# Tuning a helical minibinder against a TNF receptor-like protein

An aspartate, flanked by a leucine and a serine, places a negative charge in the middle of a long target loop. That loop belongs to tumor necrosis factor receptor superfamily member 23-like, from Castimorph rodents (Castorimorpha).

Target sequence, possibly a single domain: MATTLLPALLLLTLLKMTTISESLSEQSPRLTDPESCSPKEYKSAGHCCELCPAGEYVGKPCVTPHTPGTCVKCGQGTFTNSANGLDSCCLCTTCRDDQEMVTNCSSTQNRVCQCQTGRFYQDLQDFEHCTPCSKCPKGKLVLRKCNATADTVCSLAAPNRRNWLWILSVVLTQLLWSSSLS

Starting binder, two helices joined by a loop: MTLRELRREMQEELQQMEYHIRQLQEQVQDGNRNAEEMLQESQRQYRRQQRYYQRRLRRARAQ

Computed backbone of the complex, before any changes:
């Protein structure tokens, strides 16, 4: 009788201590640090400011915390592609002499360049280049045409002239066989 | 374009890109997660421009 009551009391005590421990762990701070800004803010002069939207940058930071400052549109040839706290816009890429423009620079999007026709992009360790497309050697077929991102793919073997000659020899043998039976 | 003009163009563009990358690094450090993608892309673009200018300098010296 006493041996069954003692384990039950220990179990109840342990359950109560577990419950208290879980209650204490549920008291998480609602904000991390009062000095930390929310994900939609940036820190300026000791307080948090709202981000400027894509296509704009911070002209003047906010004076009143948790408000936007002055946001200014990116000038020509510059962009920001996400909400930000930058004091200037990023410079758009200029296409190289072996590239052509696919997408123009805008205030919200960088310029996108690709290799000119007849070339493909190659990103080697220290050599980013538009490389002229390969031509398949005589006797090999073009399996895939070159495009701006991948070179020509050639067949590994020439079209099989020996298979064609072998097929002809089989056909000729069949024809000769047919003639002698008749 | 002279070698001196090419070096000046390179220095101006790369310094401007370095400044923007530092600004993005500060924003990421301050908890602006929206700046992480911009930072990574800006760093890729910077490395690309470094290699581009190194090639142009090699070509200009060979002439």
């Amino acid at each position: 009788m006493a041996t069954t009551l003692l384990p039950a009391l220990l179990l109840l005590t342990l359950l109560k201590m577990t419950t208290i421990s879980e209650s204490l762990s549920e008291q998480s701070p609602r904000l991390t640090d009062p000095e930390s800004c929310s994900p939609k803010e940036y820190k300026s002069a000791g307080h948090c400011c709202e981000l400027c939207p894509a296509g704009e940058y911070v002209g003047k930071p906010c004076v009143t915390p948790h408000t936007p400052g002055t946001c200014v549109k990116c000038g020509q040839g510059t962009f920001t592609n996400s909400a930000n706290g930058l004091d200037s816009c990023c410079l758009c890429t200029t296409c190289r002499d072996d590239q052509e423009m696919v997408t123009n620079c805008s205030s919200t999007q960088n310029r996108v360049c690709q290799c000119q026709t007849g070339r493909f992009y190659q990103d080697l360790q220290d050599f980013e280049h538009c490389t002229p497309c390969s031509k398949c050697p005589k006797g090999k077929l073009v399996l895939r045409k070159c495009n701006a991102t991948a070179d020509t793919v050639c067949s590994l073997a020439a079209p099989n002239r020996r298979n064609w000659l072998w097929i002809l020899s089989v056909v000729l043998t069949q024809l000769l066989w047919s003639s002698s039976l008749s | 374009m002279t070698l001196r003009e090419l070096r000046r163009e390179m220095q101006e563009e790369l310094q401007q890109m370095e400044y923007h990358i530092r600004q993005l690094q500060e924003q990421v450090q301050d908890g602006n997660r929206n700046a992480e993608e911009m930072l990574q892309e800006s760093q890729r673009q910077y490395r690309r421009q470094q290699r581009y200018y190194q090639r142009r300098l090699r070509r200009a010296r060979a002439q």

All structures and binding outcomes here come from computation, not experiment. Each round mutates the best design so far and is compared with it. The binder has 63 residues, so higher numbers, such as that central Asp87, belong to the target. Lower numbers are the binder's unless marked otherwise.

## Round 1: Gln27Asp/Asn34Lys/Arg51Phe

Problem: What does Gln27Asp/Asn34Lys/Arg51Phe do to predicted affinity?

Solution: It lowers it. Originally, Gln27 in helix 1 rests against Gly85, loop residue Asn34 grazes the target, and Arg51 in helix 2 forms a salt bridge with Glu128. The variant cannot be placed reliably, so the cause is unclear. The starting design stays.

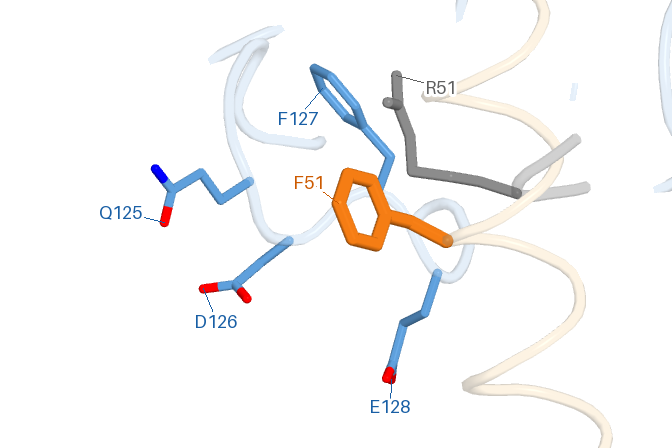
Arg51Phe beside target Asp126, Phe127 and Glu128, with the old side chain gray, the new one orange and target residues blue. Throughout, dashed lines are the polar contacts of just the one model drawn; only those that persist from model to model count as bonds in the text.

## Round 2: Gln23Met/Tyr52Leu

Problem: What is the predicted binding consequence of Gln23Met/Tyr52Leu?

Solution: Decline. Gln23 in helix 1 hydrogen-bonds to Asp87, and Tyr52 in helix 2 lies against Arg96. Methionine cannot donate that bond, which may matter, but the variant has no dependable pose to check. Both mutations are dropped.

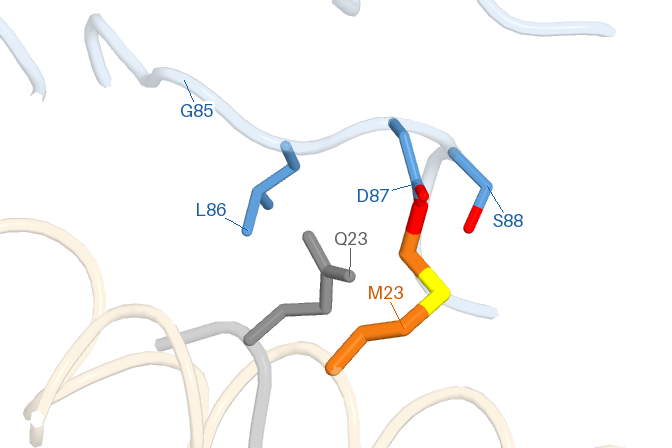
Gln23Met beside target Leu86, Asp87 and Ser88.

## Round 3: His20Tyr

Problem: Is His20Tyr predicted to bind more strongly or more weakly than the best design so far?

Solution: More strongly. His20 in helix 1 hydrogen-bonds to Ser88 and the Cys89 backbone. Tyrosine gives up those bonds and settles against Leu86, Cys89 and Cys90, suggesting that this patch rewards nonpolar coverage. Tyr20 is carried forward.

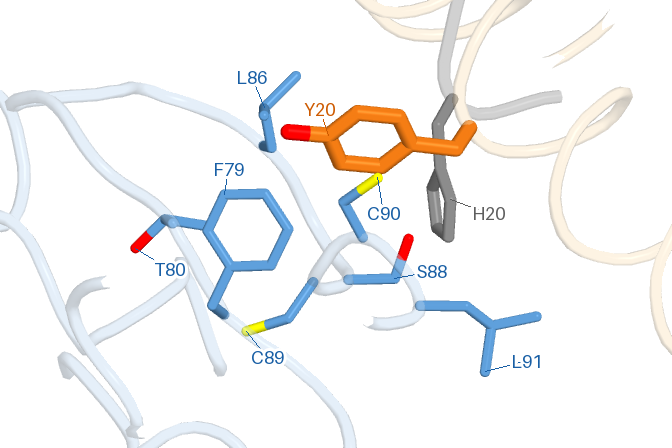
His20Tyr beside target Leu86, Ser88, Cys89 and Cys90.

## Round 4: Gln16His/Gln23Phe

Problem: Would Gln16His/Gln23Phe be preferred over the best design so far?

Solution: No, its predicted binding is far worse. Gln16 in helix 1 touches Leu91, while Gln23 now hydrogen-bonds to Asp87 and Ser88. A phenyl ring cannot replace those bonds, a plausible cost, though the variant's placement is uncertain and His16 may contribute. Neither is kept.

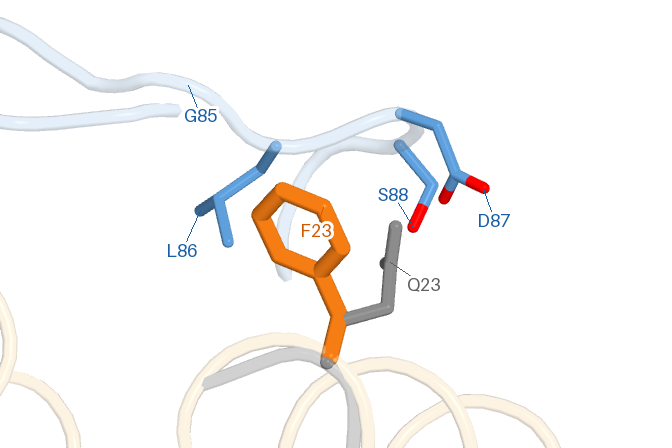
Gln23Phe, laid onto the earlier design's pose, beside target Asp87 and Ser88.

## Round 5: Gln23Leu/Gln27Phe/Arg55Lys

Problem: Would Gln23Leu/Gln27Phe/Arg55Lys disrupt binding?

Solution: Yes, severely, according to the prediction. Gln23 bonds to Asp87 and Ser88, and Gln27 to the Gly85 backbone. Their nonpolar replacements cannot do so, while lysine retains the positive charge that helix 2's Arg55 holds near Arg96. With no trustworthy pose, lost hydrogen bonds are only a likely explanation. The set is discarded.

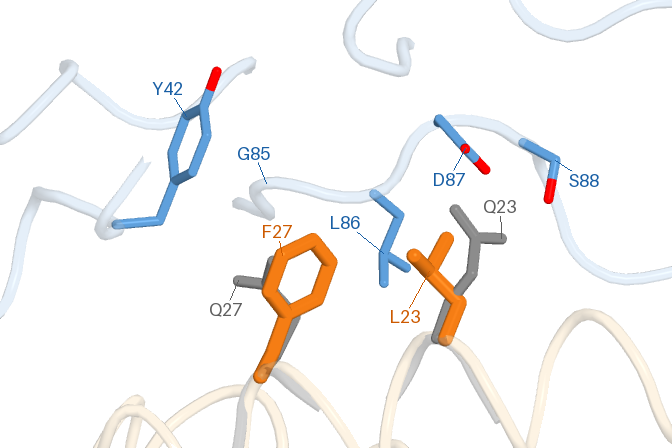
Gln27Phe and Gln23Leu, laid onto the earlier design's pose, beside target Gly85, Asp87 and Ser88.

## Round 6: Tyr20Met/Arg51His

Problem: How does Tyr20Met/Arg51His affect predicted affinity?

Solution: It leaves it about unchanged. Methionine covers Leu86, Cys89 and Cys90 as tyrosine does, and adds Ser88, so an aromatic ring may be unnecessary. Arg51, by now only brushing Glu128, gives way to a histidine against Phe127. The best design so far stands.

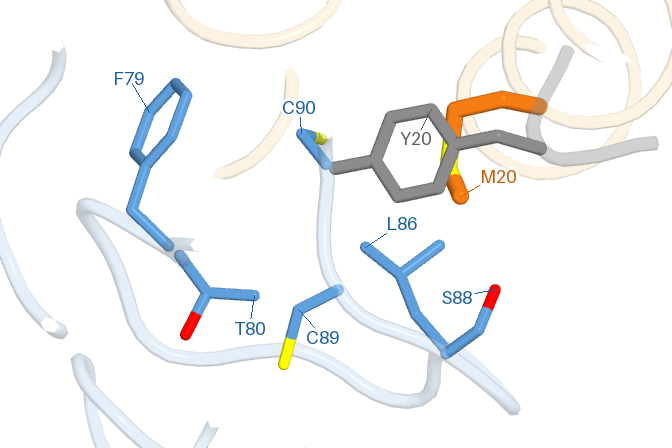
Tyr20Met beside target Leu86, Ser88, Cys89 and Cys90.

## Round 7: Met17Lys/Gln23Glu/Leu24Asn

Problem: How would you sum up the predicted effect of Met17Lys/Gln23Glu/Leu24Asn?

Solution: A steep decline. In helix 1, Met17 skims Leu91, Gln23 bonds to Asp87, and Leu24 meets Leu86. Glutamate could repel Asp87, and asparagine is a poor partner for leucine. Both are inferences, since the variant finds no convincing placement. None is kept.

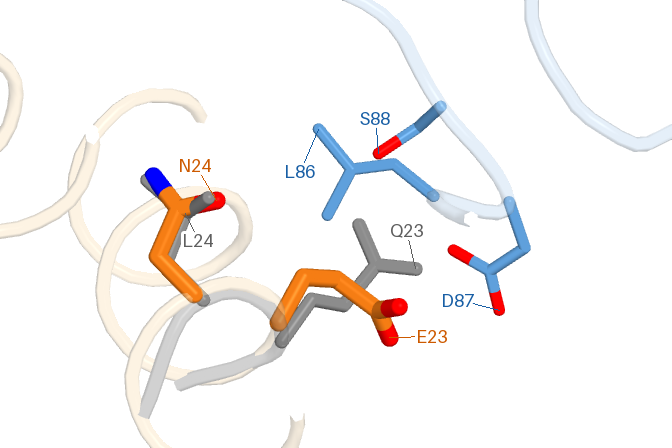
Gln23Glu and Leu24Asn, laid onto the earlier design's pose, beside target Leu86 and Asp87.

## Round 8: Leu24Tyr/Gln45Ser

Problem: Is Leu24Tyr/Gln45Ser a stronger or weaker predicted binder than the best design so far?

Solution: A weaker one. Position 24 trades contact with Leu86 for contact and a backbone hydrogen bond with Cys90. Position 45 in helix 2 loses its faint touch on the target. The binder shifts, parting Tyr19 from Asp87 and Tyr20 from Leu86. Uncovering Leu86 may be the cost. Both mutations are dropped.

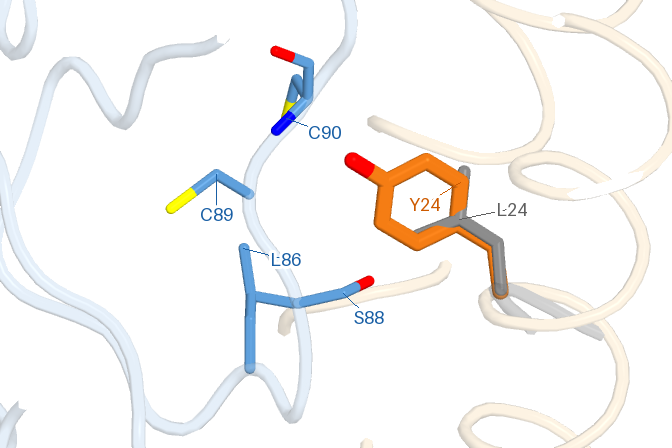
Leu24Tyr beside target Leu86 and Cys90, with the old binder laid onto the new pose.

## Round 9: Asn32Ile/Arg33Pro/Asn34Pro

Problem: Would Asn32Ile/Arg33Pro/Asn34Pro be favored over the best design so far?

Solution: Yes, its predicted binding is far better. The old binder loop hardly engages the target. Now Ile32 nestles against target Tyr42, Gly85 and Leu86. Pro33 meets the same tyrosine and makes a backbone-to-backbone hydrogen bond with Gly85, while Pro34 contacts Asn84 and Leu86.

The binder shifts, and Tyr19 and Tyr20 lose the same contacts as in round 8, but this time the loop and Gln27 cover Leu86. Nonpolar contact and proline's stiffness probably help, though no single mutation can take the credit. All three are carried forward.

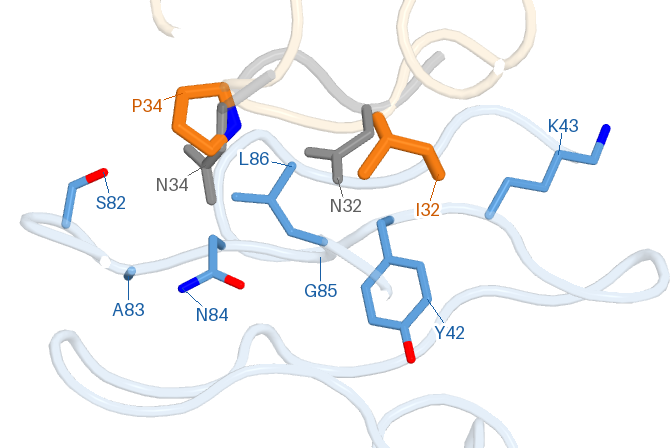
Asn32Ile and Asn34Pro beside target Tyr42, Asn84, Gly85 and Leu86, with the old binder laid onto the new pose.

## Round 10: Gln23Arg/Arg48Leu

Problem: Would Gln23Arg/Arg48Leu disrupt binding?

Solution: No, it is predicted to enhance it. In the shifted pose, Gln23 scarcely reaches Asp87 and Ser88. The longer, positive arginine forms a salt bridge with Asp87 and hydrogen-bonds to its backbone and to Ser88. In helix 2, position 48 exchanges a Glu128 salt bridge for nonpolar contact with Phe127. Either change could help, and both are kept.

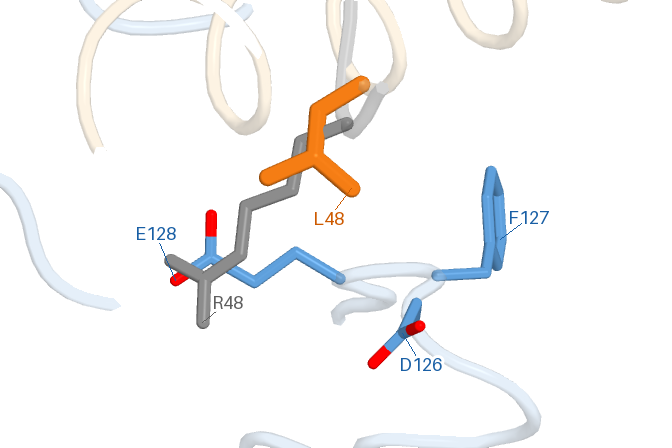
Arg48Leu beside target Asp126, Phe127 and Glu128.

## Round 11: Arg23Gln/Pro34Gln/Leu48Arg

Problem: What happens to predicted affinity with Arg23Gln/Pro34Gln/Leu48Arg?

Solution: It falls sharply. Gln23 loses the Asp87 salt bridge, and Arg48 leaves Phe127 without regaining its bridge to Glu128. Gln34 only grazes the surface proline covered. Ile32 also loses Leu86, and Pro33 loses target Tyr42 and the Gly85 bond, hinting that the loop works as a unit. The variant is set aside.

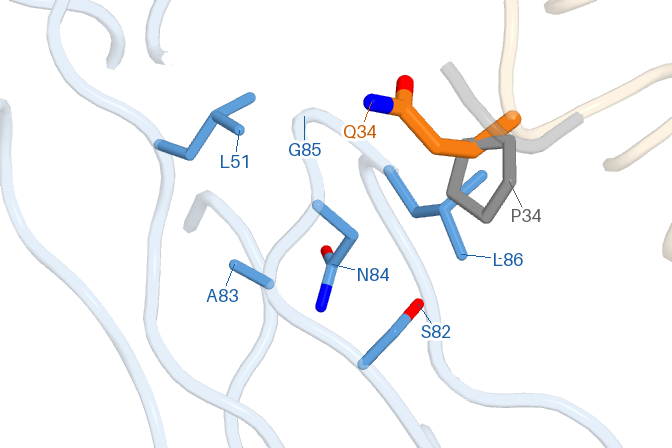
Pro34Gln beside target Asn84, Gly85 and Leu86.

## Round 12: Arg23Lys/Gln49Asn

Problem: What predicted binding change follows Arg23Lys/Gln49Asn?

Solution: Negligible. Lysine keeps the Asp87 salt bridge without arginine's extra hydrogen bonds, suggesting that charge is the main asset here. Position 49 in helix 2 goes from brushing Arg96 to hydrogen-bonding with it, and Glu13 gains a salt bridge there, which may offset losses. Neither mutation is adopted.

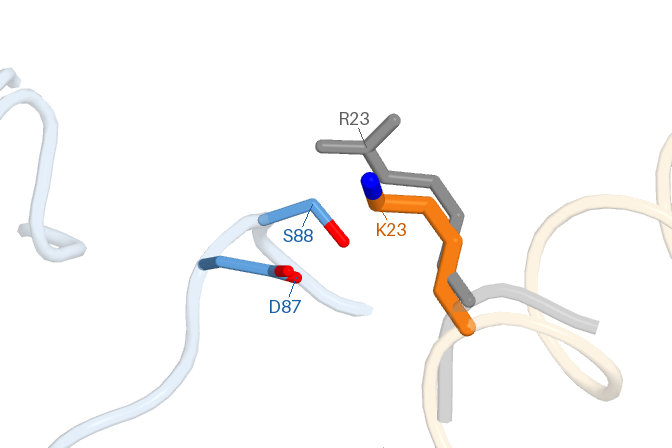
Arg23Lys beside target Asp87 and Ser88.

## Round 13: Ala35Tyr/Arg51Asn

Problem: Does Ala35Tyr/Arg51Asn make a stronger or weaker predicted binder?

Solution: A weaker one. Early in helix 2, tyrosine presses against Leu86, which alanine only skims. However, Ile32 loses Leu86 and Pro33 loses target Tyr42, so the bulky ring may crowd the loop. Position 51 swaps Phe127 contact for a hydrogen bond to the Asp126 backbone. Both are dropped.

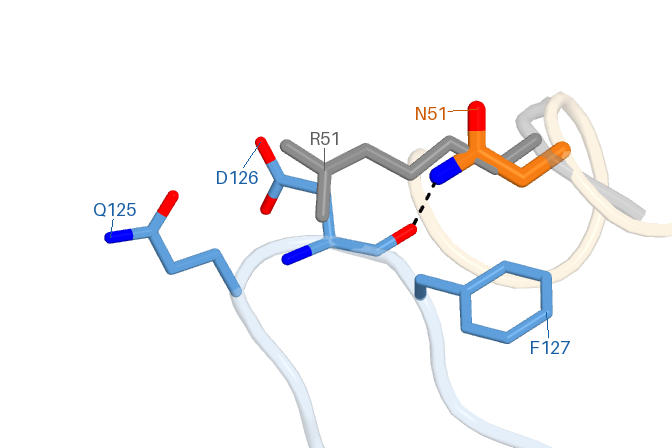
Arg51Asn beside target Asp126 and Phe127.

## Round 14: Gln45Asp/Tyr52Ser

Problem: Would Gln45Asp/Tyr52Ser be preferred over the best design so far?

Solution: Yes, it is predicted to bind better. Asp45 hydrogen-bonds to Thr93, which glutamine hardly reaches. Ser52 keeps contact with Arg96 but surrenders tyrosine's hydrogen bonds to Asp97. Meanwhile, Glu13 and Gln49 gain bonds to Thr94, and Arg56 meets Asp97. Smaller side chains may let helix 2 seat better, though their individual effects are unresolved. Both are carried forward.

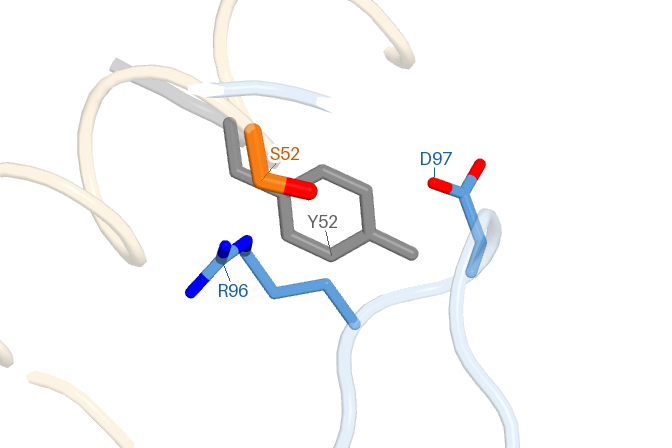
Tyr52Ser beside target Arg96 and Asp97.

## Round 15: Arg51Glu

Problem: Would Arg51Glu disrupt binding?

Solution: No, predicted binding looks undisturbed. Arg51 only brushes Asp126, and glutamate puts a like charge near Glu128. Tolerance of a charge reversal suggests that this position contributes little in the current pose. Arg51 stays.

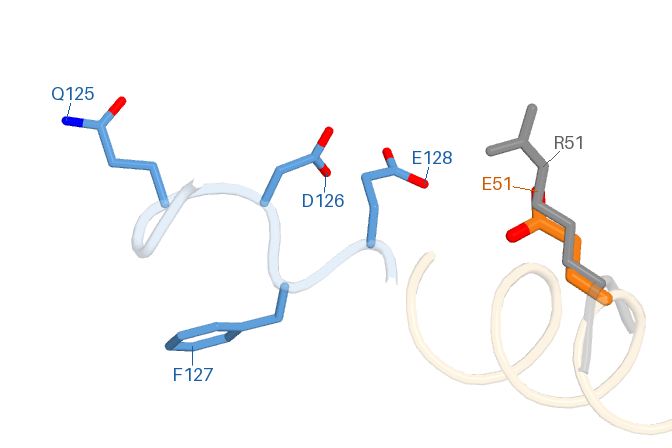
Arg51Glu beside target Asp126, Phe127 and Glu128.

## The resulting design

The overall best is the round 14 design, carrying His20Tyr/Gln23Arg/Asn32Ile/Arg33Pro/Asn34Pro/Gln45Asp/Arg48Leu/Tyr52Ser. It has a confidently modelled interface and is predicted to bind far better than the start.

Final sequence: MTLRELRREMQEELQQMEYYIRRLQEQVQDGIPPAEEMLQESQRDYRLQQRSYQRRLRRARAQ

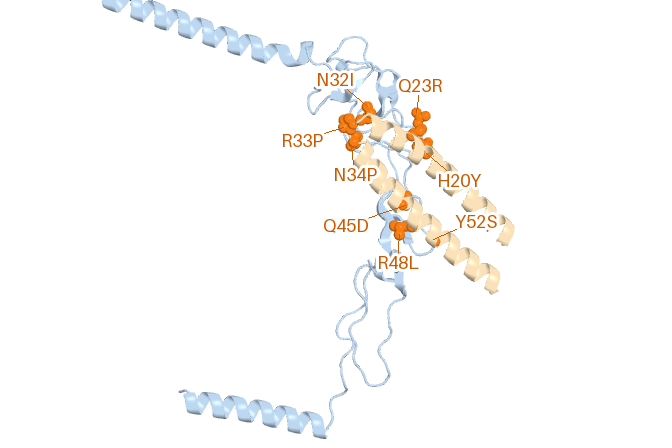
The whole final complex, with the target pale blue, the binder pale orange and side chains that differ from the start as orange spheres.

## What this target wants

The predictions favor a nonpolar, proline-stiffened binder loop, with Ile32, Pro33 and Pro34 covering target Tyr42, Gly85 and Leu86. In helix 1, they favor a long positive side chain at 23 facing Asp87, and tyrosine or perhaps methionine at 20 near Cys89. Gln27 supplies further hydrogen bonds to Asp87, and Leu24 covers Cys90.

In helix 2, they favor Asp45 bonding to Thr93, leucine at 48 near Glu128, and a small Ser52 beside Arg96, with Arg56 and Arg59 pairing with Asp97. Position 51 appears permissive.

The predictions argue against nonpolar or acidic residues at 23, replacing Leu24 or Gln27 with the residues tried, and loosening or crowding the loop at 34 and 35. Each of these warnings comes from combined mutations, so none is established for a single position.